How does an antibody grip a surface where charged and greasy side chains lie side by side? This site on a CooT family nickel-binding protein from Chloroflexota consists mostly of strands, with glutamates interspersed among leucines. Covering a leucine releases water favorably, but covering a carboxylate costs energy unless it finds a new polar partner.

Target sequence: MCIATVYVDEAGRMERVMQDVISVESENYGILLTTILGEEKLLEGKIKDIDFLKHSVIVEKDTSNK

Starting antibody Fv: VH: QVQLVQSGAEVKKPGSSVKVSCKASGGIYSSKMFSWVRQAPGQGLEWMGWIHPSNGLTNYAQKFQGRVIITADESSNTAYMELNSLKSEDTAVYYCAKGSFEYSSYSGYSNSGAFAIWGQGTMVTVSS VL: DIVLTQTPLSLPVSLGDQASISCRSSQSLLYSNGNNYLHWYLQKPGQSPKLLIYKASNRASGVPDRFSGSGSGTDFTLKISRVEAEDLGVYFCSQTVQFMTTTFGAGTKLELK

All structures here are predicted, and each outcome comes from comparing modelled interfaces, with nothing measured. Numbering runs sequentially along each chain. Antibody residues are labelled heavy or light, and the rest belong to the target.

At the start, heavy Lys32 forms salt bridges with target Glu25 and Glu27, while CDR-H3 pairs its backbone with Glu40 and Leu42. The light chain meets Gln19, Asp20, Ile36, Leu37 and Glu39. Each mutant is made from the best design so far, called the reference, and compared with it.

## Mutant 1

Heavy L57I and S107N, combined with light Y31F and N33Y, rank lower than the starting design. In the reference, light Tyr31 of CDR-L1 hydrogen-bonds to Asp20, and heavy Ser107 of CDR-H3 has a backbone hydrogen bond with Lys41. The other two positions only graze the target. Phenylalanine lacks the hydroxyl that Asp20 accepts, a plausible cost, but the mutant cannot be placed reliably enough to tell.

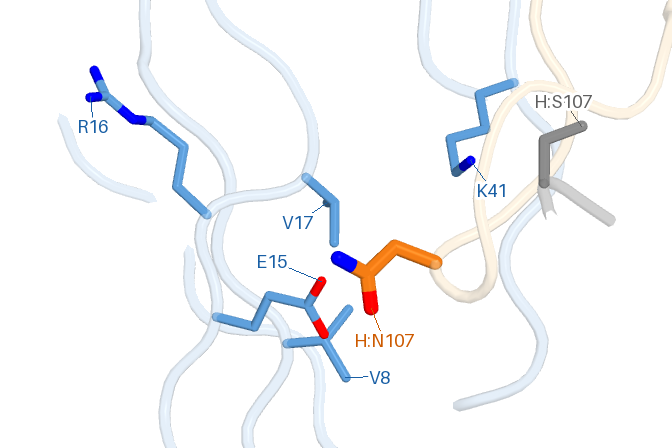
Heavy S107N is overlaid on the reference pose near target Glu15, Arg16 and Lys41, with the old side chain gray, the new one orange and target residues blue. Dashes in these pictures mark polar contacts in a single prediction; some don't hold up in repeat predictions, and the text doesn't count them.

## Mutant 2

With heavy Y109I and light M100V, the modelled interface deteriorates. Heavy Ile109 keeps the backbone pairing with Leu42 and adds side-chain packing there. In CDR-L3, however, light Met100 rests against Ile36, and the shorter valine has no stable contact. Lost hydrophobic reach may explain the result, although neither mutation is tested alone.

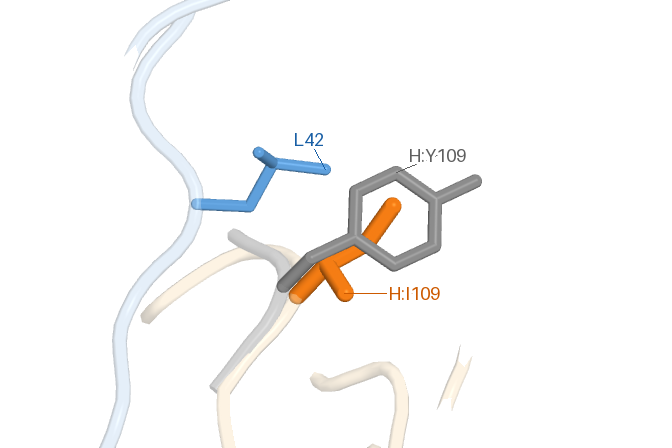
Heavy Y109I is shown beside target Leu42.

## Mutant 3

Heavy I28V with heavy S107G ranks about the same, so the reference stays. Neither side chain at heavy position 28, in CDR-H1, engages the target consistently. Heavy Gly107 gives up the backbone hydrogen bond with Lys41 and merely brushes Glu44 and Lys61, suggesting that this bond contributes little.

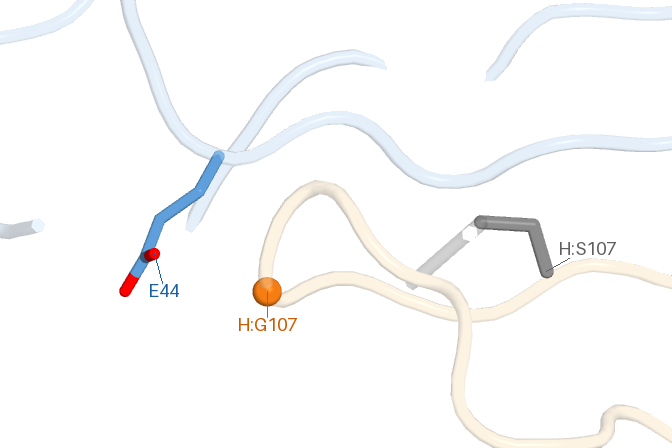
Heavy S107G appears near target Glu44, with the old binder laid onto the new pose.

## Mutant 4

Predicted affinity is far lower for heavy S31I and S110A with light Y31F and Y37F. All four mutations delete a hydroxyl. In the reference, heavy Ser31 hydrogen-bonds to Glu40, light Tyr31 to Asp20 and light Tyr37 to Glu39, while heavy Ser110 lies against Lys41. No dependable pose emerges for the mutant, but stripping donors from beside so many carboxylates probably leaves them poorly compensated.

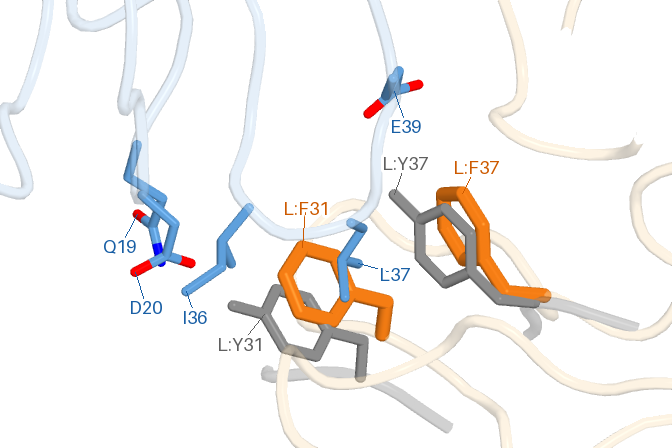
Light Y31F and Y37F are shown with target Asp20, Leu37 and Glu39.

## Mutant 5

The CDR-H3 pair heavy Y109R and N111D is computed to be strongly unfavorable. Both original residues pair with the target backbone, and heavy Asn111 makes a further hydrogen bond to Glu40. Aspartate has nearly the shape of asparagine but replaces its donor with a negative charge. Repulsion from Glu40 is a reasonable inference, though the mutant's placement is uncertain and the arginine may also contribute.

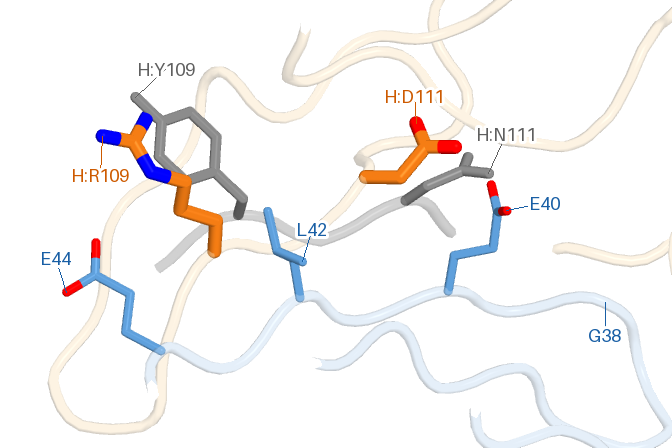
Heavy N111D and Y109R are drawn with target Gly38, Glu40, Leu42 and Glu44.

## Mutant 6

Heavy M33F with light Y37L underperforms in silico. In CDR-H1, heavy Phe33 extends the methionine's packing on Gly38 to Thr34 and Glu40. Light Leu37, however, loses the tyrosine's hold on target Leu37 and Glu39. Light Tyr31 switches from Asp20 and Leu37 to Glu39, and heavy His52 loses its bond to Glu25. These disruptions appear to outweigh the added packing.

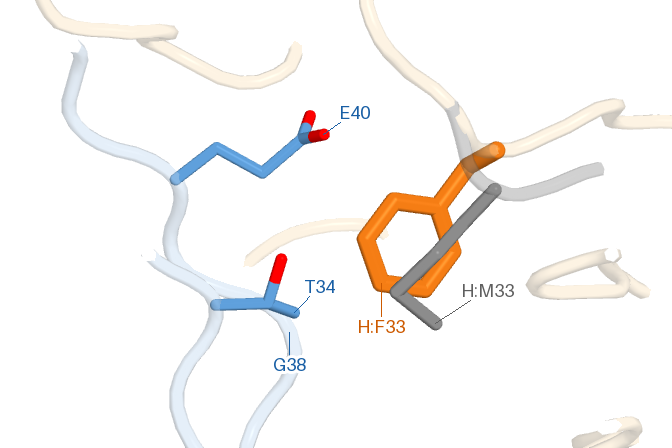
Heavy M33F is shown with target Thr34, Gly38 and Glu40.

## Mutant 7

Heavy S54T, L57K, Y109D and N111T together rank lower. In CDR-H2, heavy Thr54 retains the hydrogen bond to Glu25 and adds packing, heavy Lys57 finds no lasting partner, and nearby heavy His52 lets go of Thr34. In CDR-H3, the pairing with Glu40 and Leu42 disappears, a likely source of the decline. Backbone hydrogen bonds can depend on side chains, because side chains influence where a loop sits.

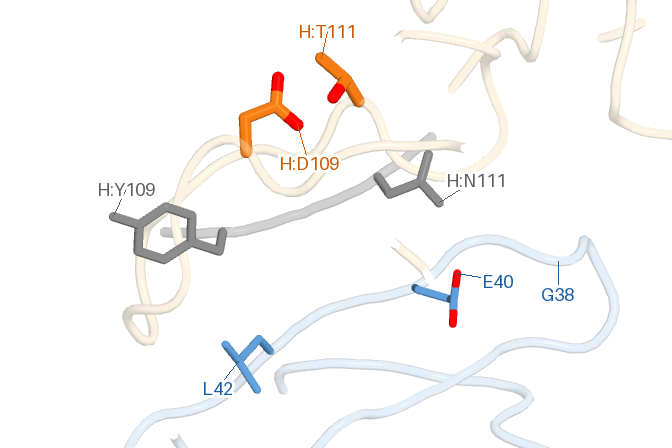
Heavy N111T and Y109D appear alongside target Gly38, Glu40 and Leu42.

## Mutant 8

Predicted affinity is lower with heavy F101H and Y109D. Heavy Phe101 in CDR-H3 normally covers Leu32 and Glu40, while heavy Tyr109 pairs with the Leu42 backbone. The new contacts cannot be assigned with confidence. Histidine may be too polar for the leucine patch, and aspartate brings negative charge toward an already acidic surface.

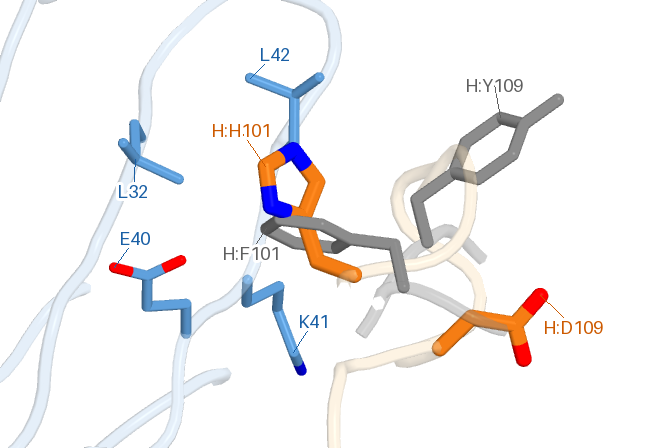
Heavy F101H and Y109D are shown with target Leu32, Glu40, Lys41 and Leu42.

## Mutant 9

The modelled interface deteriorates sharply with heavy S31R, K32R and N111R plus light F99V. The three original heavy residues all hydrogen-bond with Glu40, and light Phe99 covers Ile36. The mutant has no trustworthy pose. Positive charge suits an acidic site in principle, but three bulky arginines may crowd it, while valine may fall short of Ile36.

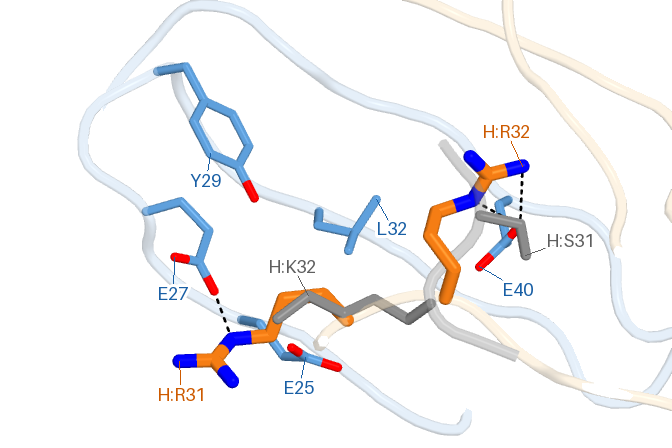
Heavy K32R and S31R are drawn near target Glu25, Glu27, Leu32 and Glu40.

## Mutant 10

Light Y31I with light K55I is computed to be unfavorable. Light Tyr31 had supplied a hydrogen bond to Asp20 and packing on Leu37, and light Lys55 in CDR-L2 a salt bridge to Glu39. Although the new arrangement is unresolved, an isoleucine side chain can make neither polar interaction, which probably matters here.

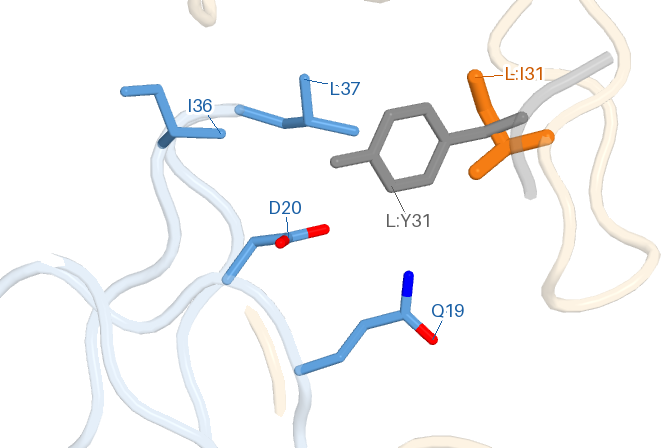
Light Y31I is laid onto the reference pose beside target Gln19, Asp20, Ile36 and Leu37.

## Mutant 11

Heavy K32R with heavy S110Y ranks higher and becomes the reference. Heavy Arg32 preserves the lysine's salt bridges to Glu25 and Glu27, its packing on Leu32 and its backbone hydrogen bond with Glu40. Heavy Tyr110 exchanges the serine's contact with Lys41 for packing and a hydrogen bond on Glu39, while heavy Met33 leaves Gly38.

Tyrosine suits a glutamate because its ring can cover the methylenes while its hydroxyl meets the carboxylate. That may be the benefit, but the two mutations are not separated.

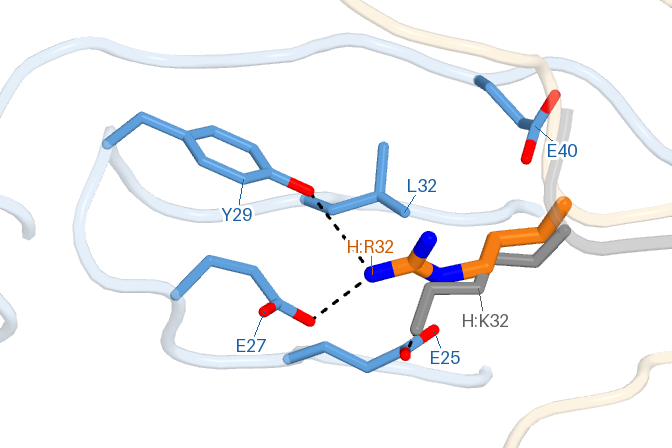
Heavy K32R is shown among target Glu25, Glu27, Tyr29, Leu32 and Glu40.

## Mutant 12

Adding heavy W50T and N55L improves the modelled interface, and both are carried forward. In CDR-H2, heavy Leu55 settles against Ser23, where the asparagine has no persistent contact. Heavy position 50 stays out of steady contact before and after, so any effect there is presumably indirect. Heavy Met33 also regains Gly38 and heavy Tyr110 reaches Met18, consistent with a closer overall fit.

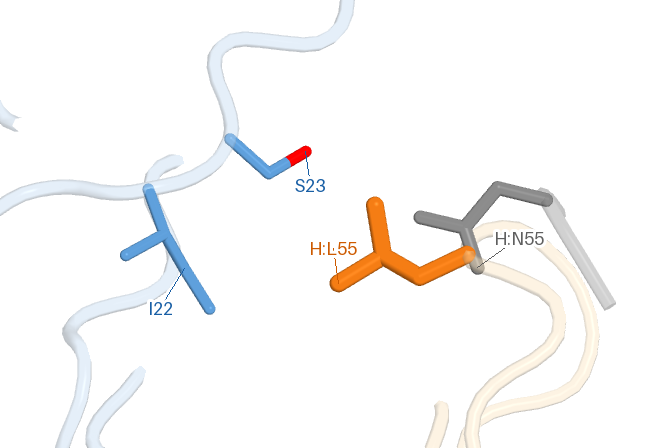
Heavy N55L appears beside target Ile22 and Ser23.

## Mutant 13

Heavy L57I, F101H and G108D with light N33D underperform the new reference in silico. Heavy His101 gains a hydrogen bond to Glu40 but loses the phenylalanine's packing across Leu32, Glu40 and Lys41. Light Asp33 still touches Gln19 but places negative charge near Glu39, and contacts at the other two positions are unchanged. Lost packing and repulsion plausibly outweigh a salt bridge from light Lys55 to Glu39, which is missing in the current reference and returns here.

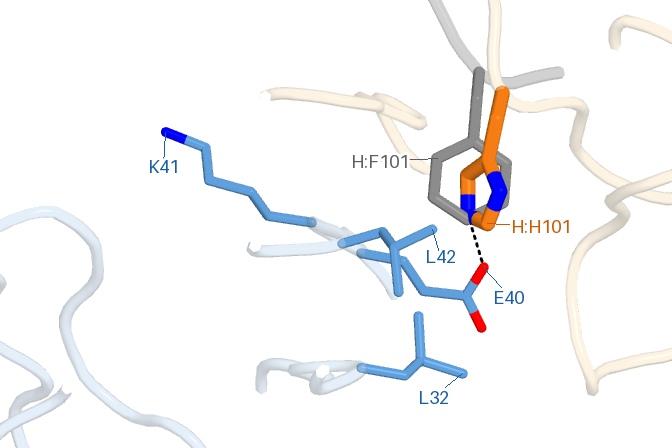
Heavy F101H is drawn with target Leu32, Glu40, Lys41 and Leu42.

## Mutant 14

Heavy Y110D and S112D rank far lower. Heavy Asp110 loses the tyrosine's contacts with Met18 and Glu39 and only skims Glu40. Heavy Ser112 makes glancing contact with Glu39, so aspartate there sets like charges close together. CDR-H3 thus seems to pay in both packing and electrostatics, even though the light Lys55 salt bridge returns again.

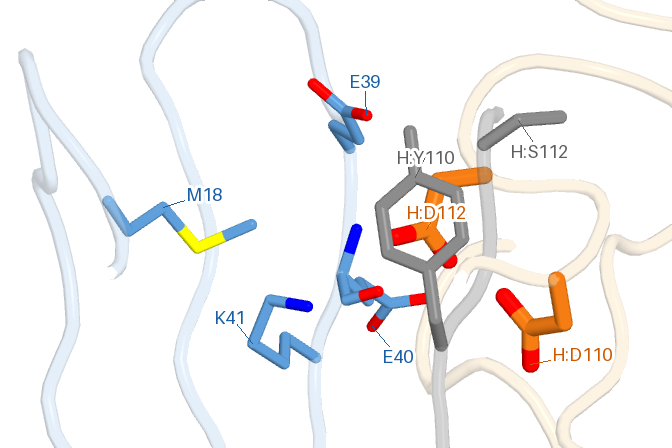
Heavy Y110D and S112D are shown near target Met18, Glu39 and Glu40, with the old binder laid onto the new pose.

## Mutant 15

For heavy R32W, L55W and G113S with light Y37R, predicted affinity is much lower. In the reference, heavy Arg32 bridges to Glu27, heavy Leu55 lies on Ser23, heavy Gly113 grazes Gly38 and Glu39, and light Tyr37 holds Leu37 and Glu39. Losing a salt bridge while adding bulk could spoil this fit, but without a reliable pose the cause remains open.

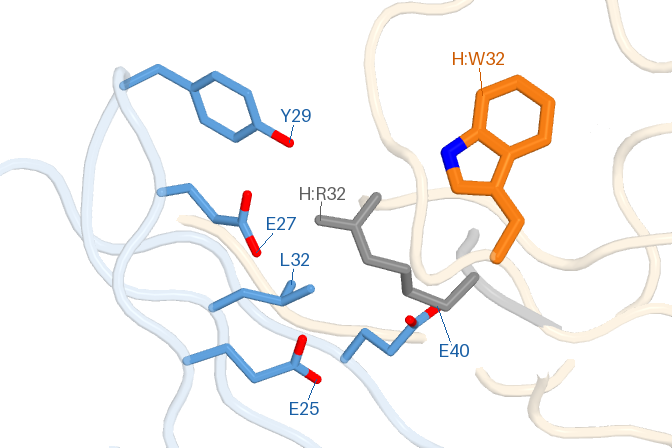
Heavy R32W is overlaid on the reference pose with target Glu25, Glu27, Leu32 and Glu40.

## Mutant 16

Light N33R and Y37I, both in CDR-L1, are computed to be highly unfavorable. Light Arg33 leaves Gln19 and approaches target Arg16, a reminder that even an acidic site has positive neighbors. Light Ile37 keeps the packing on Leu37 but loses Glu39, and light Ser32 loses its hydrogen bond to Gln19. The regained light Lys55 salt bridge apparently cannot compensate.

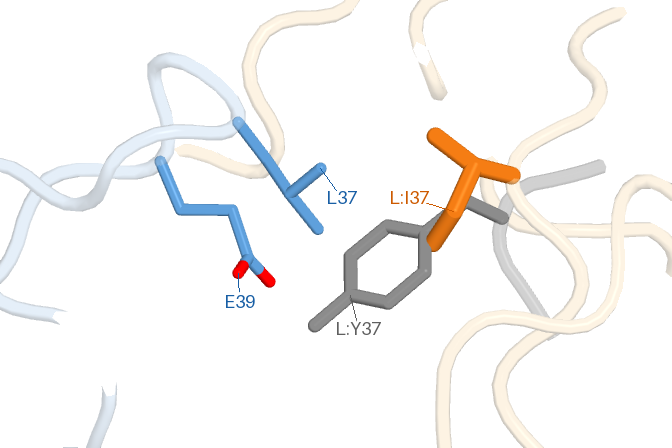
Light Y37I is shown beside target Leu37 and Glu39.

## Mutant 17

Heavy S31K, M33A, S54R and Y106R outperform the reference in silico, and all four are kept. Where heavy Ser54 now barely reaches Glu25, arginine lies along it and forms a salt bridge. The other mutations surrender contacts: heavy position 31 with Glu40, heavy position 33 with Gly38 and Glu40, and heavy position 106 with Glu15.

Meanwhile, heavy Arg32 trades its Glu27 bridge and its backbone bond with Glu40 for a salt bridge and packing on Glu40, plus a hydrogen bond to Thr34. Better charge pairing is a likely explanation, perhaps helped by the room alanine leaves, but credit belongs to the set.

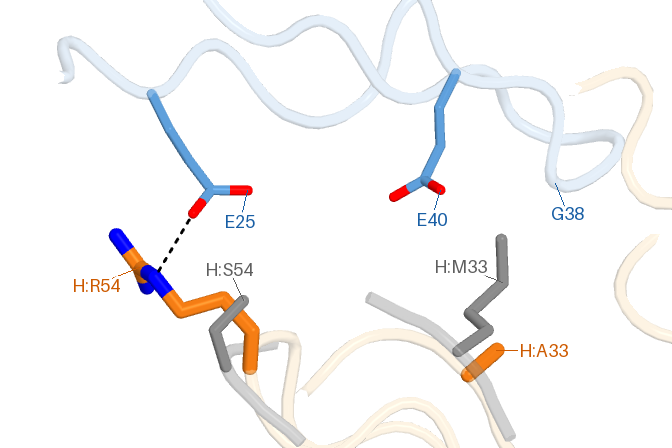
Heavy S54R and M33A are drawn with target Glu25, Gly38 and Glu40.

## Mutant 18

With heavy L55Q and F101E, the modelled interface deteriorates. Heavy Gln55 replaces packing on Ser23 with a hydrogen bond. Heavy Glu101 abandons Leu32, Glu40 and Lys41, and heavy Arg32 loses its packing on Glu40. Heavy Tyr103 and heavy Tyr109 pick up contacts nearby, but a carboxylate is probably a poor match for a patch made of leucine and glutamate.

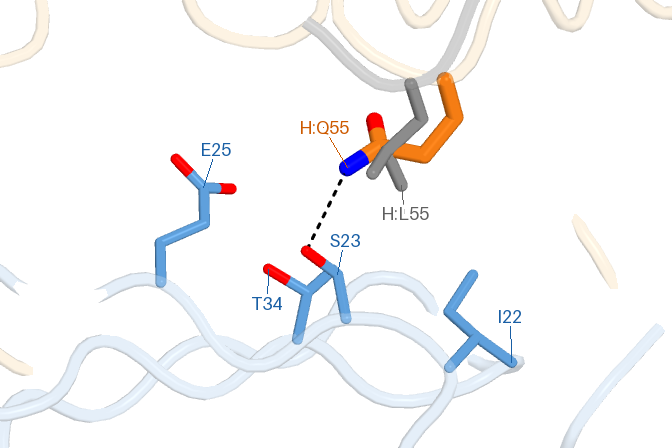
Heavy L55Q appears with target Ile22, Ser23, Glu25 and Thr34.

## What the predictions favor

The best design is mutant 17, which ranks far higher than the start. It carries heavy S31K, K32R, M33A, W50T, S54R, N55L, Y106R and S110Y, with the light chain unchanged.

Final sequence: VH: QVQLVQSGAEVKKPGSSVKVSCKASGGIYSKRAFSWVRQAPGQGLEWMGTIHPRLGLTNYAQKFQGRVIITADESSNTAYMELNSLKSEDTAVYYCAKGSFEYSSRSGYYNSGAFAIWGQGTMVTVSS VL: DIVLTQTPLSLPVSLGDQASISCRSSQSLLYSNGNNYLHWYLQKPGQSPKLLIYKASNRASGVPDRFSGSGSGTDFTLKISRVEAEDLGVYFCSQTVQFMTTTFGAGTKLELK

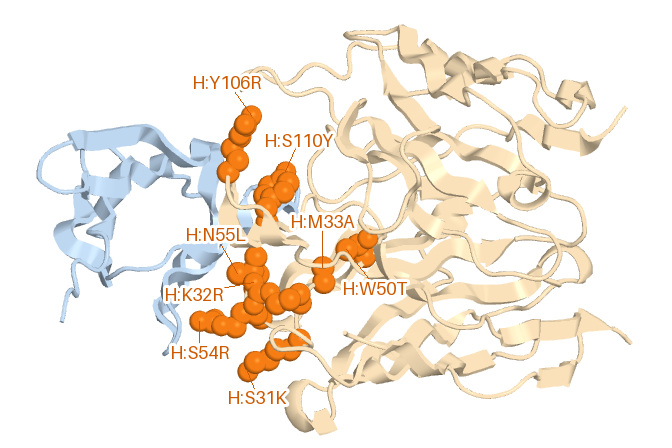
The whole final complex shows the target in pale blue and the binder in pale orange, with side chains that differ from the start as orange spheres.

Because mutations always come in groups here, preferences at single positions are inferences. The predictions favor a well-placed partner for each central carboxylate: arginines at heavy positions 32 and 54 for Glu25 and Glu40, heavy Tyr110, light Tyr37 and light Lys55 for Glu39, and light Tyr31 for Asp20. They also favor keeping heavy Tyr109 and heavy Asn111 paired with the target backbone. Nonpolar side chains complete the fit, with heavy Phe101 over Leu32, heavy Leu55 against Ser23 and light Phe99 on Ile36.

The models disfavor acidic residues near Glu39 and Glu40, polar replacements for heavy Phe101, loss of the CDR-L1 tyrosines, and positive charge near target Arg16. Extra arginines alone are no guarantee: predicted affinity is highest when each interface charge can reach its partner while the aromatic packing and backbone pairing stay intact.